# Design review: a nanobody against a WGR domain-containing protein

The target is a WGR domain-containing protein from Hyphomicrobiales.

Target sequence, possibly one domain of the protein: MKPRPGEVIGGGWIVLRRGDDTGRIRPSFMTFEHPTREAAEAEAARLAASRPGYRFDVLGVLASQMVAA

Starting nanobody (VHH), numbered sequentially along the chain: EVQLVESGGGLVQPGGSLRLSCAASGFTLSNYTISWVRQAPGKGLEWIGRINSDGGELYNPSLKSLVTISRDNSKNTLYLQMNSLRAEDTATYYCARSKFDDDYYYYYLEDIDYWGQGTTVTVSS

Backbone model:
């Protein structure tokens, strides 16, 4: 899948919404990877301000594992 | 009562083009973000793209060159133009209204408050 404008594929920062009833992850269609933590934090704050009761987490990669096919 | 009614589906040959319509009633379509979403037989939902109230368009990059969303506010109608159709484009196509008009990066199924009934497109030689 090609990057969207301004997106960094692999190792970017994402905004994750938690469900308002269970706290479970509610993933977006085509989750956007922001190029910086600051960009993701700004978007999380913007979304939270207009959606009271929803929680928005900012996540980045701490560790990765891959087994060659 | 809020309704979305898709039309324009049917049988089309590979390489062909088709324009789908989504007639909205009970609300002003241009005040909302409206998405096109499709579901191939036996598959999950695939988001195609959306148009915001300000006219801003965003597309699934996998489909970007094949589809165009447009809106005719005087008819309260949304369109999906599809070109260079392939067998894998066979699906039921839905228009869907979002509760929110300020999502630029993230699109959640649970935020759709109204779905159309769908129109079926079959691409077959």
């Amino acid at each position: 899948m090609k990057p969207r404008p301004g997106e960094v594929i692999g190792g970017g920062w994402i905004v994750l919404r938690r469900g308002d009833d269970t706290g479970r992850i509610r993933p977006s269609f085509m989750t956007f990877e922001h190029p910086t933590r600051e960009a993701a934090e700004a978007e999380a704050a913007r979304l939270a301000a207009s959606r009271p009761g929803y929680r928005f987490d900012v996540l980045g990669v701490l560790a990765s594992q891959m087994v060659a096919a | 009562e809020v309704q979305l009614v898709e039309s324009g589906g049917g049988l089309v040959q590979p390489g062909g083009s088709l324009r789908l319509s989504c007639a909205a009633s009970g609300f002003t379509l241009s005040n909302y973000t409206i998405s096109w979403v499709r579901q191939a037989p036996g598959k999950g939902l695939e988001w195609i793209g959306r148009i915001n109230s300000d006219g801003g368009e965003l597309y699934n990059p996998s489909l970007k060159s094949l589809v165009t969303i447009s809106r005719d506010n005087s008819k309260n109608t949304l369109y999906l133009q599809m070109n260079s159709l392939r067998a894998e484009d066979t699906a039921t196509y839905y228009c869907a209204r979002s509760k929110f008009d300020d999502d630029y990066y993230y699109y959640y199924l649970e935020d759709i408050d109204y779905w159309g009934q769908g129109t079926t497109v079959t691409v077959s030689s």

All structures here are computed, and every effect on binding is a prediction drawn from them rather than a measurement.

## CDR3 and the target's charged and aromatic residues

Step 1. Should the binder carry F100->Y/Y105->H, its predicted affinity falls below that of the starting design. Both positions lie in CDR3: F100 rests against target R51, while Y105 packs against target F32, H34 and E43 and hydrogen-bonds to R4 through its backbone. The variant cannot be placed reliably, so its contacts are unknown. The smaller, more polar histidine may cover that patch less well, but the mutations are not separated here.

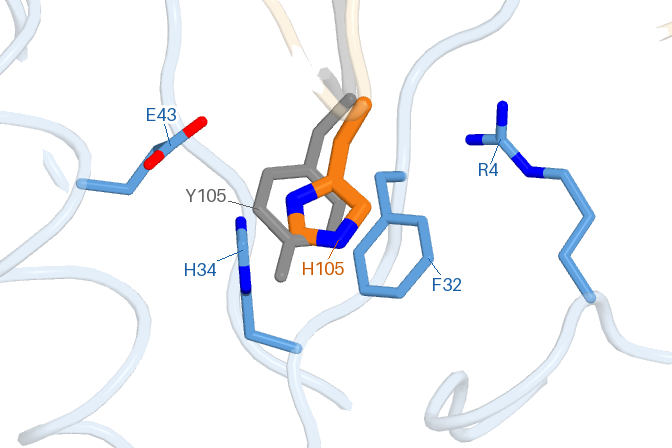
Y105->H beside target R4, F32, H34 and E43, with the old side chain in gray, the new one in orange and target residues in blue. In every panel, a dashed line is a polar contact in that particular model; only those that persist from model to model count as bonds in the text.

Step 2. In the D111->E variant, the modeled interaction with the target is weakened. Binder D111, in CDR3, forms a salt bridge with target R17. Glutamate keeps the charge and adds a methylene group, yet yields no dependable pose. This suggests that the reach of the acid matters as well as its charge.

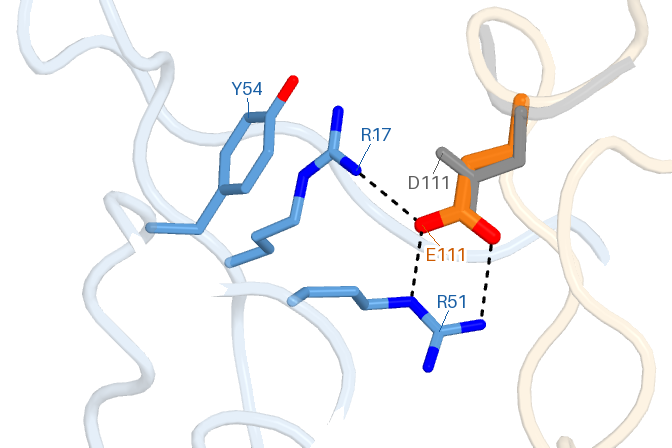
D111->E with target R17, R51 and Y54.

Step 3. Within the binder, the E110->N change decreases predicted affinity. E110 lies along target R17 and R26 and forms salt bridges with both. Asparagine is shorter and neutral, so it cannot supply those ion pairs. That is a likely cause, although the variant's own placement is uncertain.

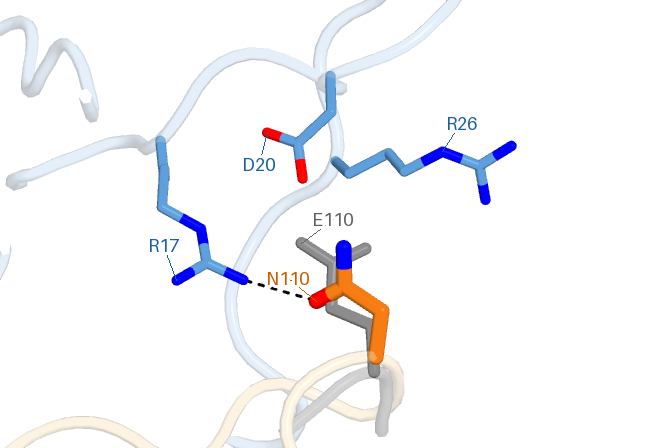
E110->N with target R17, D20 and R26.

Step 4. Y106->L, set against the best design so far, is predicted to bind far more weakly. Binder Y106 sits among target V15, S28, T31, F32 and H34, hydrogen-bonding to H34 and to the backbones of V15 and F32. Leucine offers neither a flat ring nor a hydroxyl, and this site probably uses both. No convincing complex emerges, and the starting design stays in place.

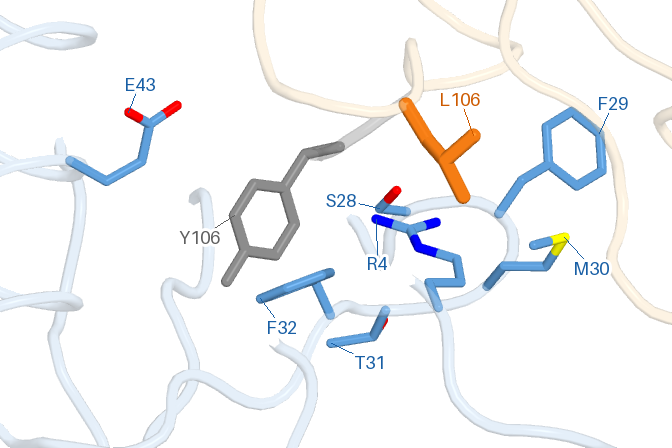
Y106->L laid onto the earlier design's pose, with target S28, F29, T31, F32 and E43 among the residues drawn.

## The R46 and R51 patch

Step 5. Should the binder carry F100->Y/D102->G, its affinity is expected to rise. Y100 packs against target R51 as phenylalanine does. G102 has no lasting contact, giving up the aspartate's salt bridges to target R46 and R51 and its backbone hydrogen bond to R46. Elsewhere, binder D103 gains a salt bridge to R46, binder Y108 reaches target L47 and F56, and binder Y104 leaves R46.

Glycine may let the loop settle differently while the neighboring acid takes over, but neither mutation is tested alone. Both are carried forward in the best design so far.

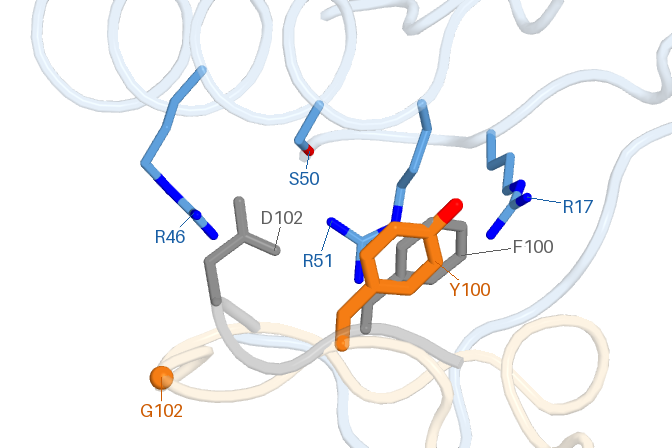
F100->Y/D102->G with target R17, R46, S50 and R51.

## The CDR3 tyrosines and their neighbors

Step 6. In the Y106->L/Y107->N variant, the predicted interaction is greatly weakened. Beforehand, binder Y106 holds its hydrogen bonds to target V15, F32 and H34, while binder Y107 bonds through its backbone to target S28 and F29 and leans on F29. The variant has no trustworthy pose. Since Y106->L is already very damaging alone in the starting design, this step says little about position 107.

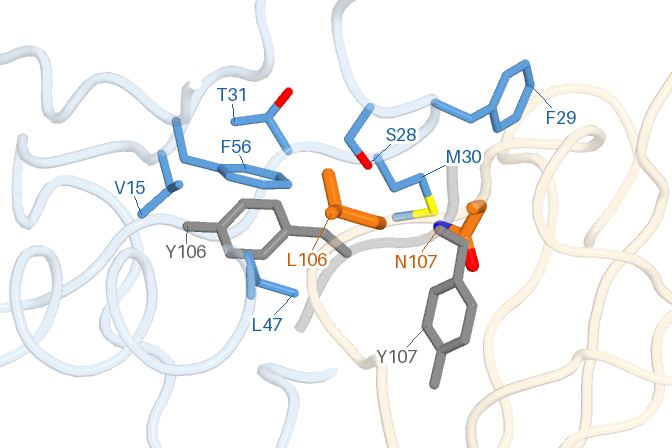
Y106->L/Y107->N with target V15, S28, F29, M30, T31, L47 and F56.

Step 7. The Y100->E change sharply decreases the binder's computed affinity. Y100 packs against target R51, so an acid might seem a natural partner, yet the glutamate variant finds no settled position. A reasonable inference is that this site favors a broad ring lying against the arginine over an opposite charge.

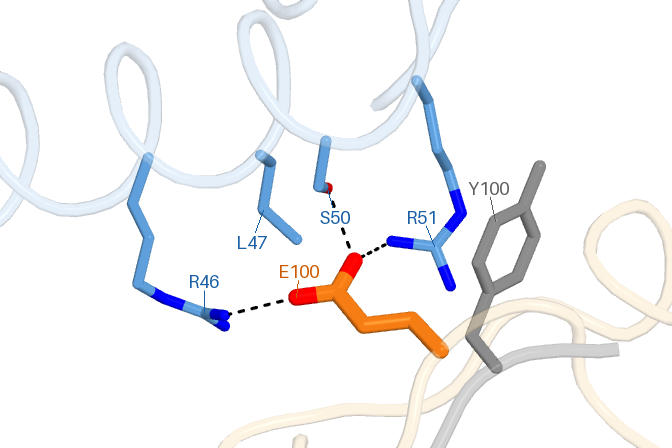
Y100->E with target R46, L47, S50 and R51.

Step 8. Y105->Q/Y107->L, compared with the best design so far, gives much weaker predicted binding. The mutations remove the binder rings that cover target F32, H34 and E43 (from 105) and target F29 (from 107), and the new contacts cannot be established. Leucine could in principle keep the backbone hydrogen bonds at 107, so lost aromatic packing is a plausible cause, with each position's share unknown.

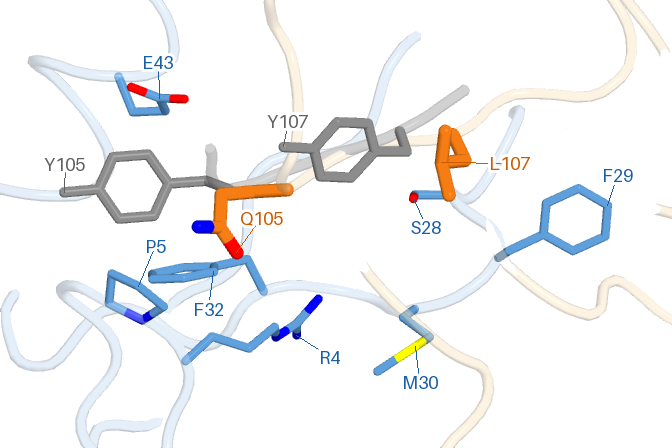
Y105->Q/Y107->L with target R4, P5, S28, F29, M30, F32 and E43.

Step 9. Should the binder carry D103->E/Y107->N, its modeled affinity falls steeply. Binder D103 bridges target R46 and R51, and binder Y107 runs alongside target S28 and F29. A longer acid may fit poorly between the arginines, or asparagine may support the contact with F29 badly. With paired mutations and no reliable structure, both explanations stay open.

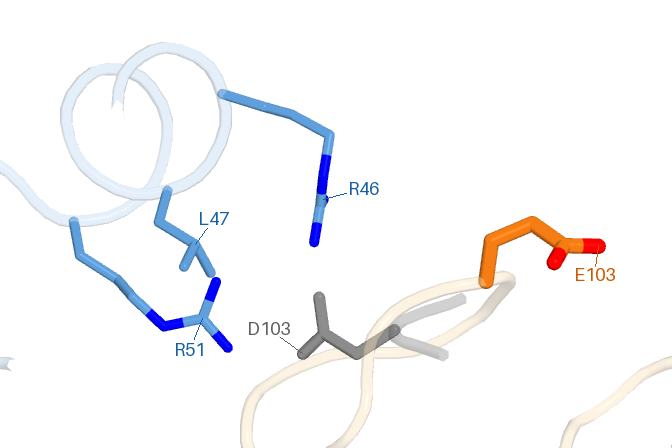
D103->E laid onto the earlier design's pose, with target R46, L47 and R51.

Step 10. In the Y105->F/E110->T variant, the interaction is predicted to be much weaker. Phenylalanine retains the kind of ring that meets target F32, H34 and E43, dropping only the hydroxyl. Threonine removes the charge that pairs with target R17 and R26. Step 3 makes position 110 a natural suspect, but the pose is unresolved and a role for the hydroxyl cannot be excluded.

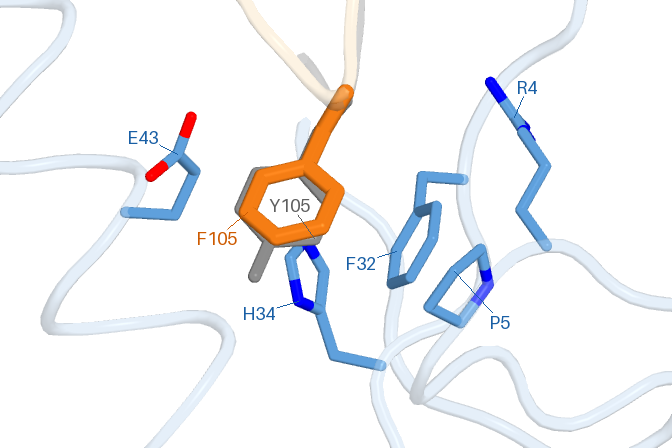
Y105->F with target R4, P5, F32, H34 and E43.

Step 11. Within the binder, Y108->L greatly decreases expected affinity. In the best design so far, Y108 spans target R17, S28, L47 and F56, a mix of charged, polar and nonpolar surfaces. With leucine, the binder has no well-defined place on the target. Hydrophobicity alone appears insufficient, and the tyrosine's length, flat face or hydroxyl is probably needed.

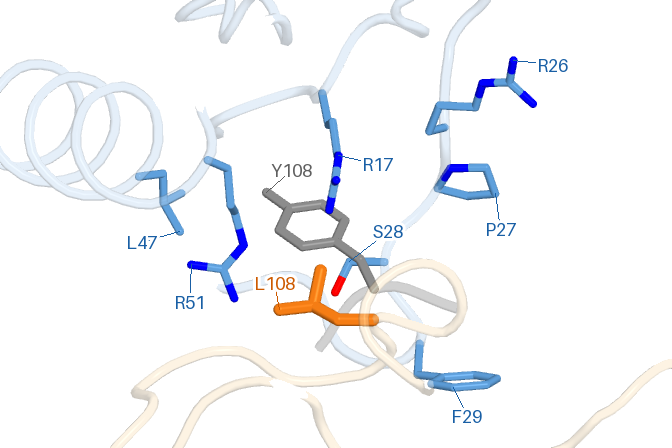
Y108->L laid onto the earlier design's pose, with target R17, R26, P27, S28, F29, L47 and R51.

## Position 100 opposite target R51

Step 12. G56->D/Y100->F versus the best design so far: weaker predicted binding. Binder position 56, in CDR2, makes no persistent target contact as either residue. F100 still packs against target R51, but binder Y107 loses its packing with target F29 and binder Y108 loses target L47. Either the missing hydroxyl or an indirect effect of replacing glycine could be responsible.

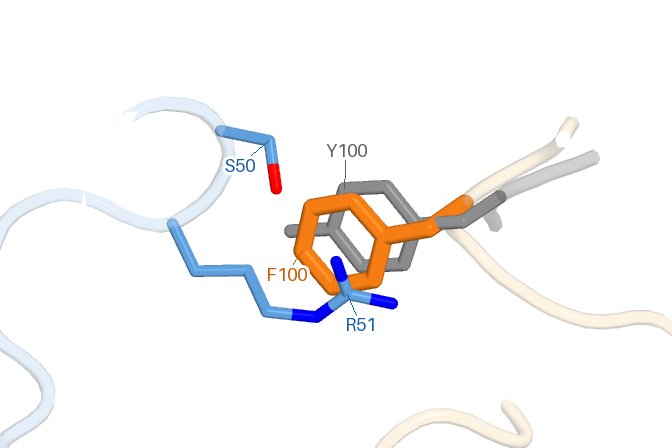
Y100->F with target S50 and R51.

Step 13. Should the binder carry Y100->D, its predicted affinity drops by a wide margin. The ring against target R51 is gone, and no credible bound arrangement appears. The shorter acid thus behaves like glutamate in step 7, strengthening the inference that negative charge cannot replace packing here.

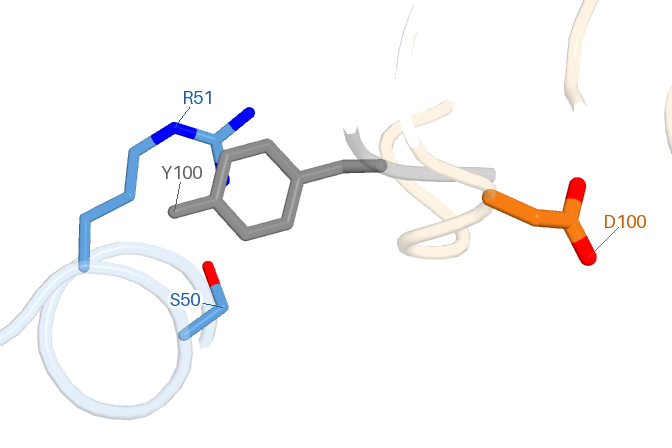
Y100->D with target S50 and R51.

Step 14. In the I34->M/Y100->F variant, the computed interaction is weakened. Binder position 34, in CDR1, has no stable target contact before or after. F100 touches target Y54 as well as R51, binder L58 and N60 pick up target M30 and F29 respectively, and the backbone of binder D101 bonds to R51. Meanwhile, binder V37 and L45 lose F29, and binder D103 loses its salt bridge to target R46.

The losses may outweigh the gains. Together with step 12, this hints that tyrosine is preferable to phenylalanine at 100, though neither step isolates that mutation.

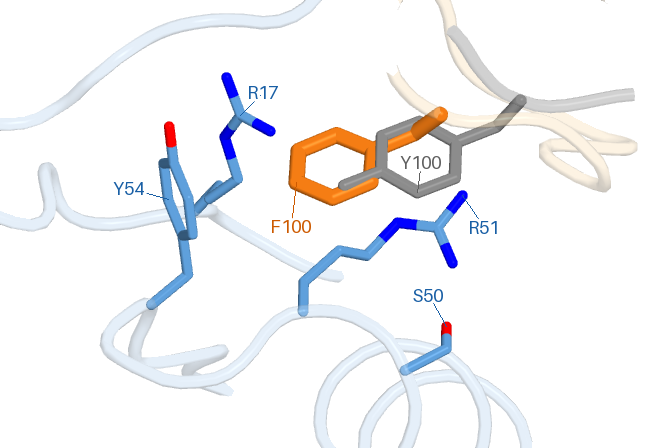
Y100->F with target R17, S50, R51 and Y54.

## CDR3 contacts with target F29 and R51

Step 15. Within the binder, the Y59->T/I112->L change increases predicted affinity. Position 59, in CDR2, has no consistent target contact either way. In CDR3, L112 packs against target F29, which I112 does not steadily reach. Binder V37 and L45 release F29, and binder Y108 trades target L47 for R26.

Leucine branches farther from the backbone than isoleucine, which may help it meet the phenyl ring, although an indirect contribution from T59 is possible. Both mutations join the best design so far.

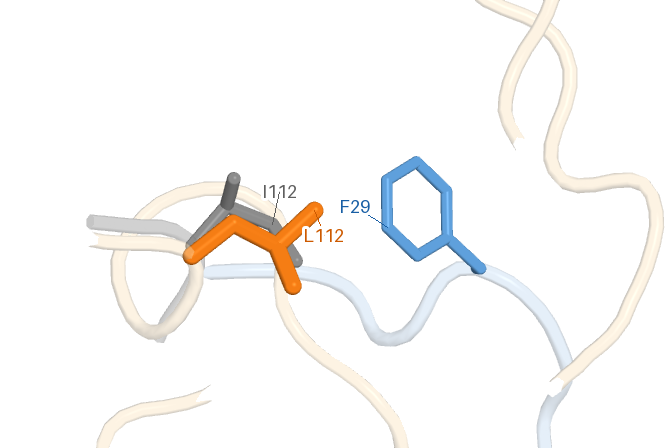
I112->L with target F29.

Step 16. Y100->L, relative to that updated design, is modeled as binding far more weakly. The tyrosine's contact with target R51 gives way to an undetermined pose. Leucine is uncharged, so the results with acids are unlikely to reflect charge alone. What glutamate, aspartate and leucine all lack is an aromatic ring, which can stack against arginine's flat, positively charged end.

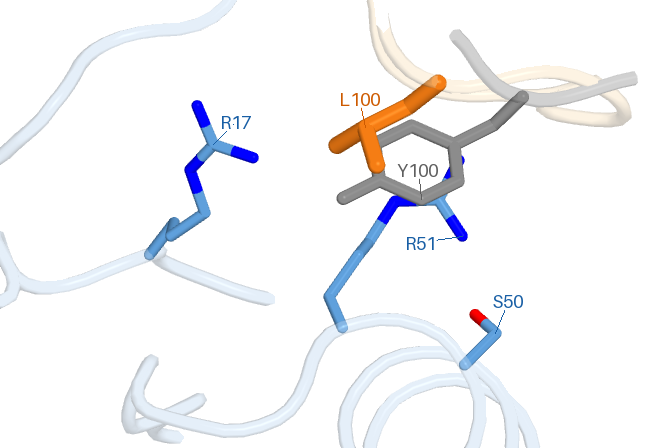
Y100->L with target R17, S50 and R51.

## The target loop from P27 to H34

Step 17. Should the binder carry L109->P, its predicted affinity rises. L109, in CDR3, packs against target F29, whereas proline meets both S28 and F29. Binder framework residue V37 regains F29, and binder Y108 loses target R26. Proline restricts the backbone and may hold CDR3 in a shape that suits this target loop while still offering a nonpolar surface. The mutation is carried forward.

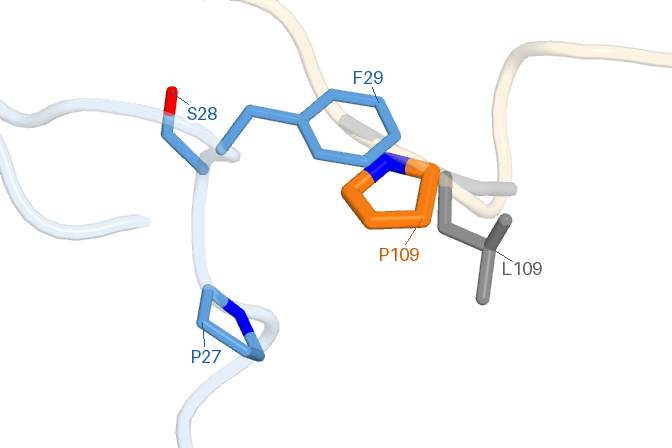
L109->P with target P27, S28 and F29.

Step 18. In the Y105->E/Y108->T variant, the modeled interaction is severely weakened. Binder Y105 covers target F32, H34 and E43 and bonds through its backbone to R4, while binder Y108 lies against target R17, P27 and S28. The variant loses both rings and cannot be positioned with confidence. Glutamate might also be repelled by target E43, but the effects cannot be separated.

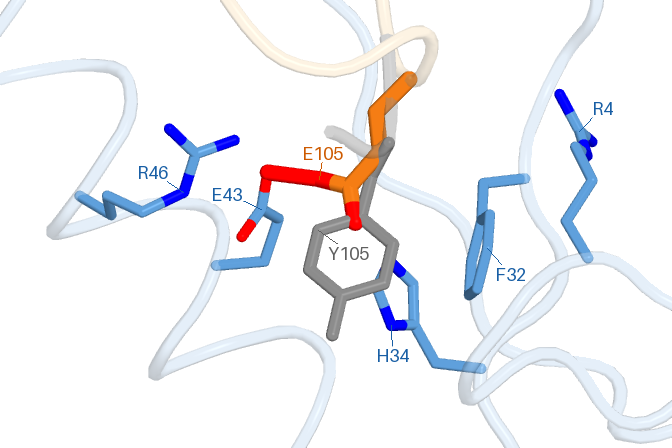
Y105->E with target R4, F32, H34, E43 and R46.

## The whole interface

The best design overall comes from step 17 and carries Y59->T/F100->Y/D102->G/L109->P/I112->L. It is predicted to bind far better than the starting nanobody, with moderate confidence in the modeled interface.

Its sequence: EVQLVESGGGLVQPGGSLRLSCAASGFTLSNYTISWVRQAPGKGLEWIGRINSDGGELTNPSLKSLVTISRDNSKNTLYLQMNSLRAEDTATYYCARSKYDGDYYYYYPEDLDYWGQGTTVTVSS

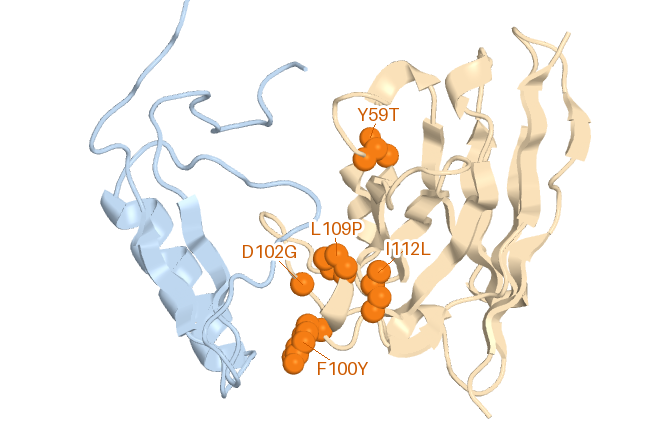
The final complex, with the target in pale blue, the binder in pale orange and side chains that differ from the start as orange spheres.

The predictions favor a CDR3 that presents aromatic rings to this target. Single mutations support tyrosine at binder position 100, against target R51; at 106, hydrogen-bonded to target V15, F32 and H34; and at 108, against target R17, P27 and S28. Binder Y105 and Y107 also look worth keeping, though that evidence comes only from paired mutations.

They also favor well-placed acids facing the target's arginines. Binder E110 pairs with target R17 and R26, and binder D111 with R17 and, in the final model, R51. Binder D103 bridges target R46 and R51, although it sits near the like-charged target E43 and is never mutated alone. The acid at binder position 102 appears dispensable, at least when glycine arrives together with Y100.

Around target F29 and M30, the favored surface is largely nonpolar. It combines binder framework residues V37, L45, W47 and P61 with proline at 109, which helps as a single mutation, and leucine at 112, whose predicted gain comes jointly with T59.

The predictions argue against replacing the rings at binder positions 100, 106 or 108 with leucine, putting an acid at 100 merely because an arginine is near, neutralizing E110, or lengthening D111.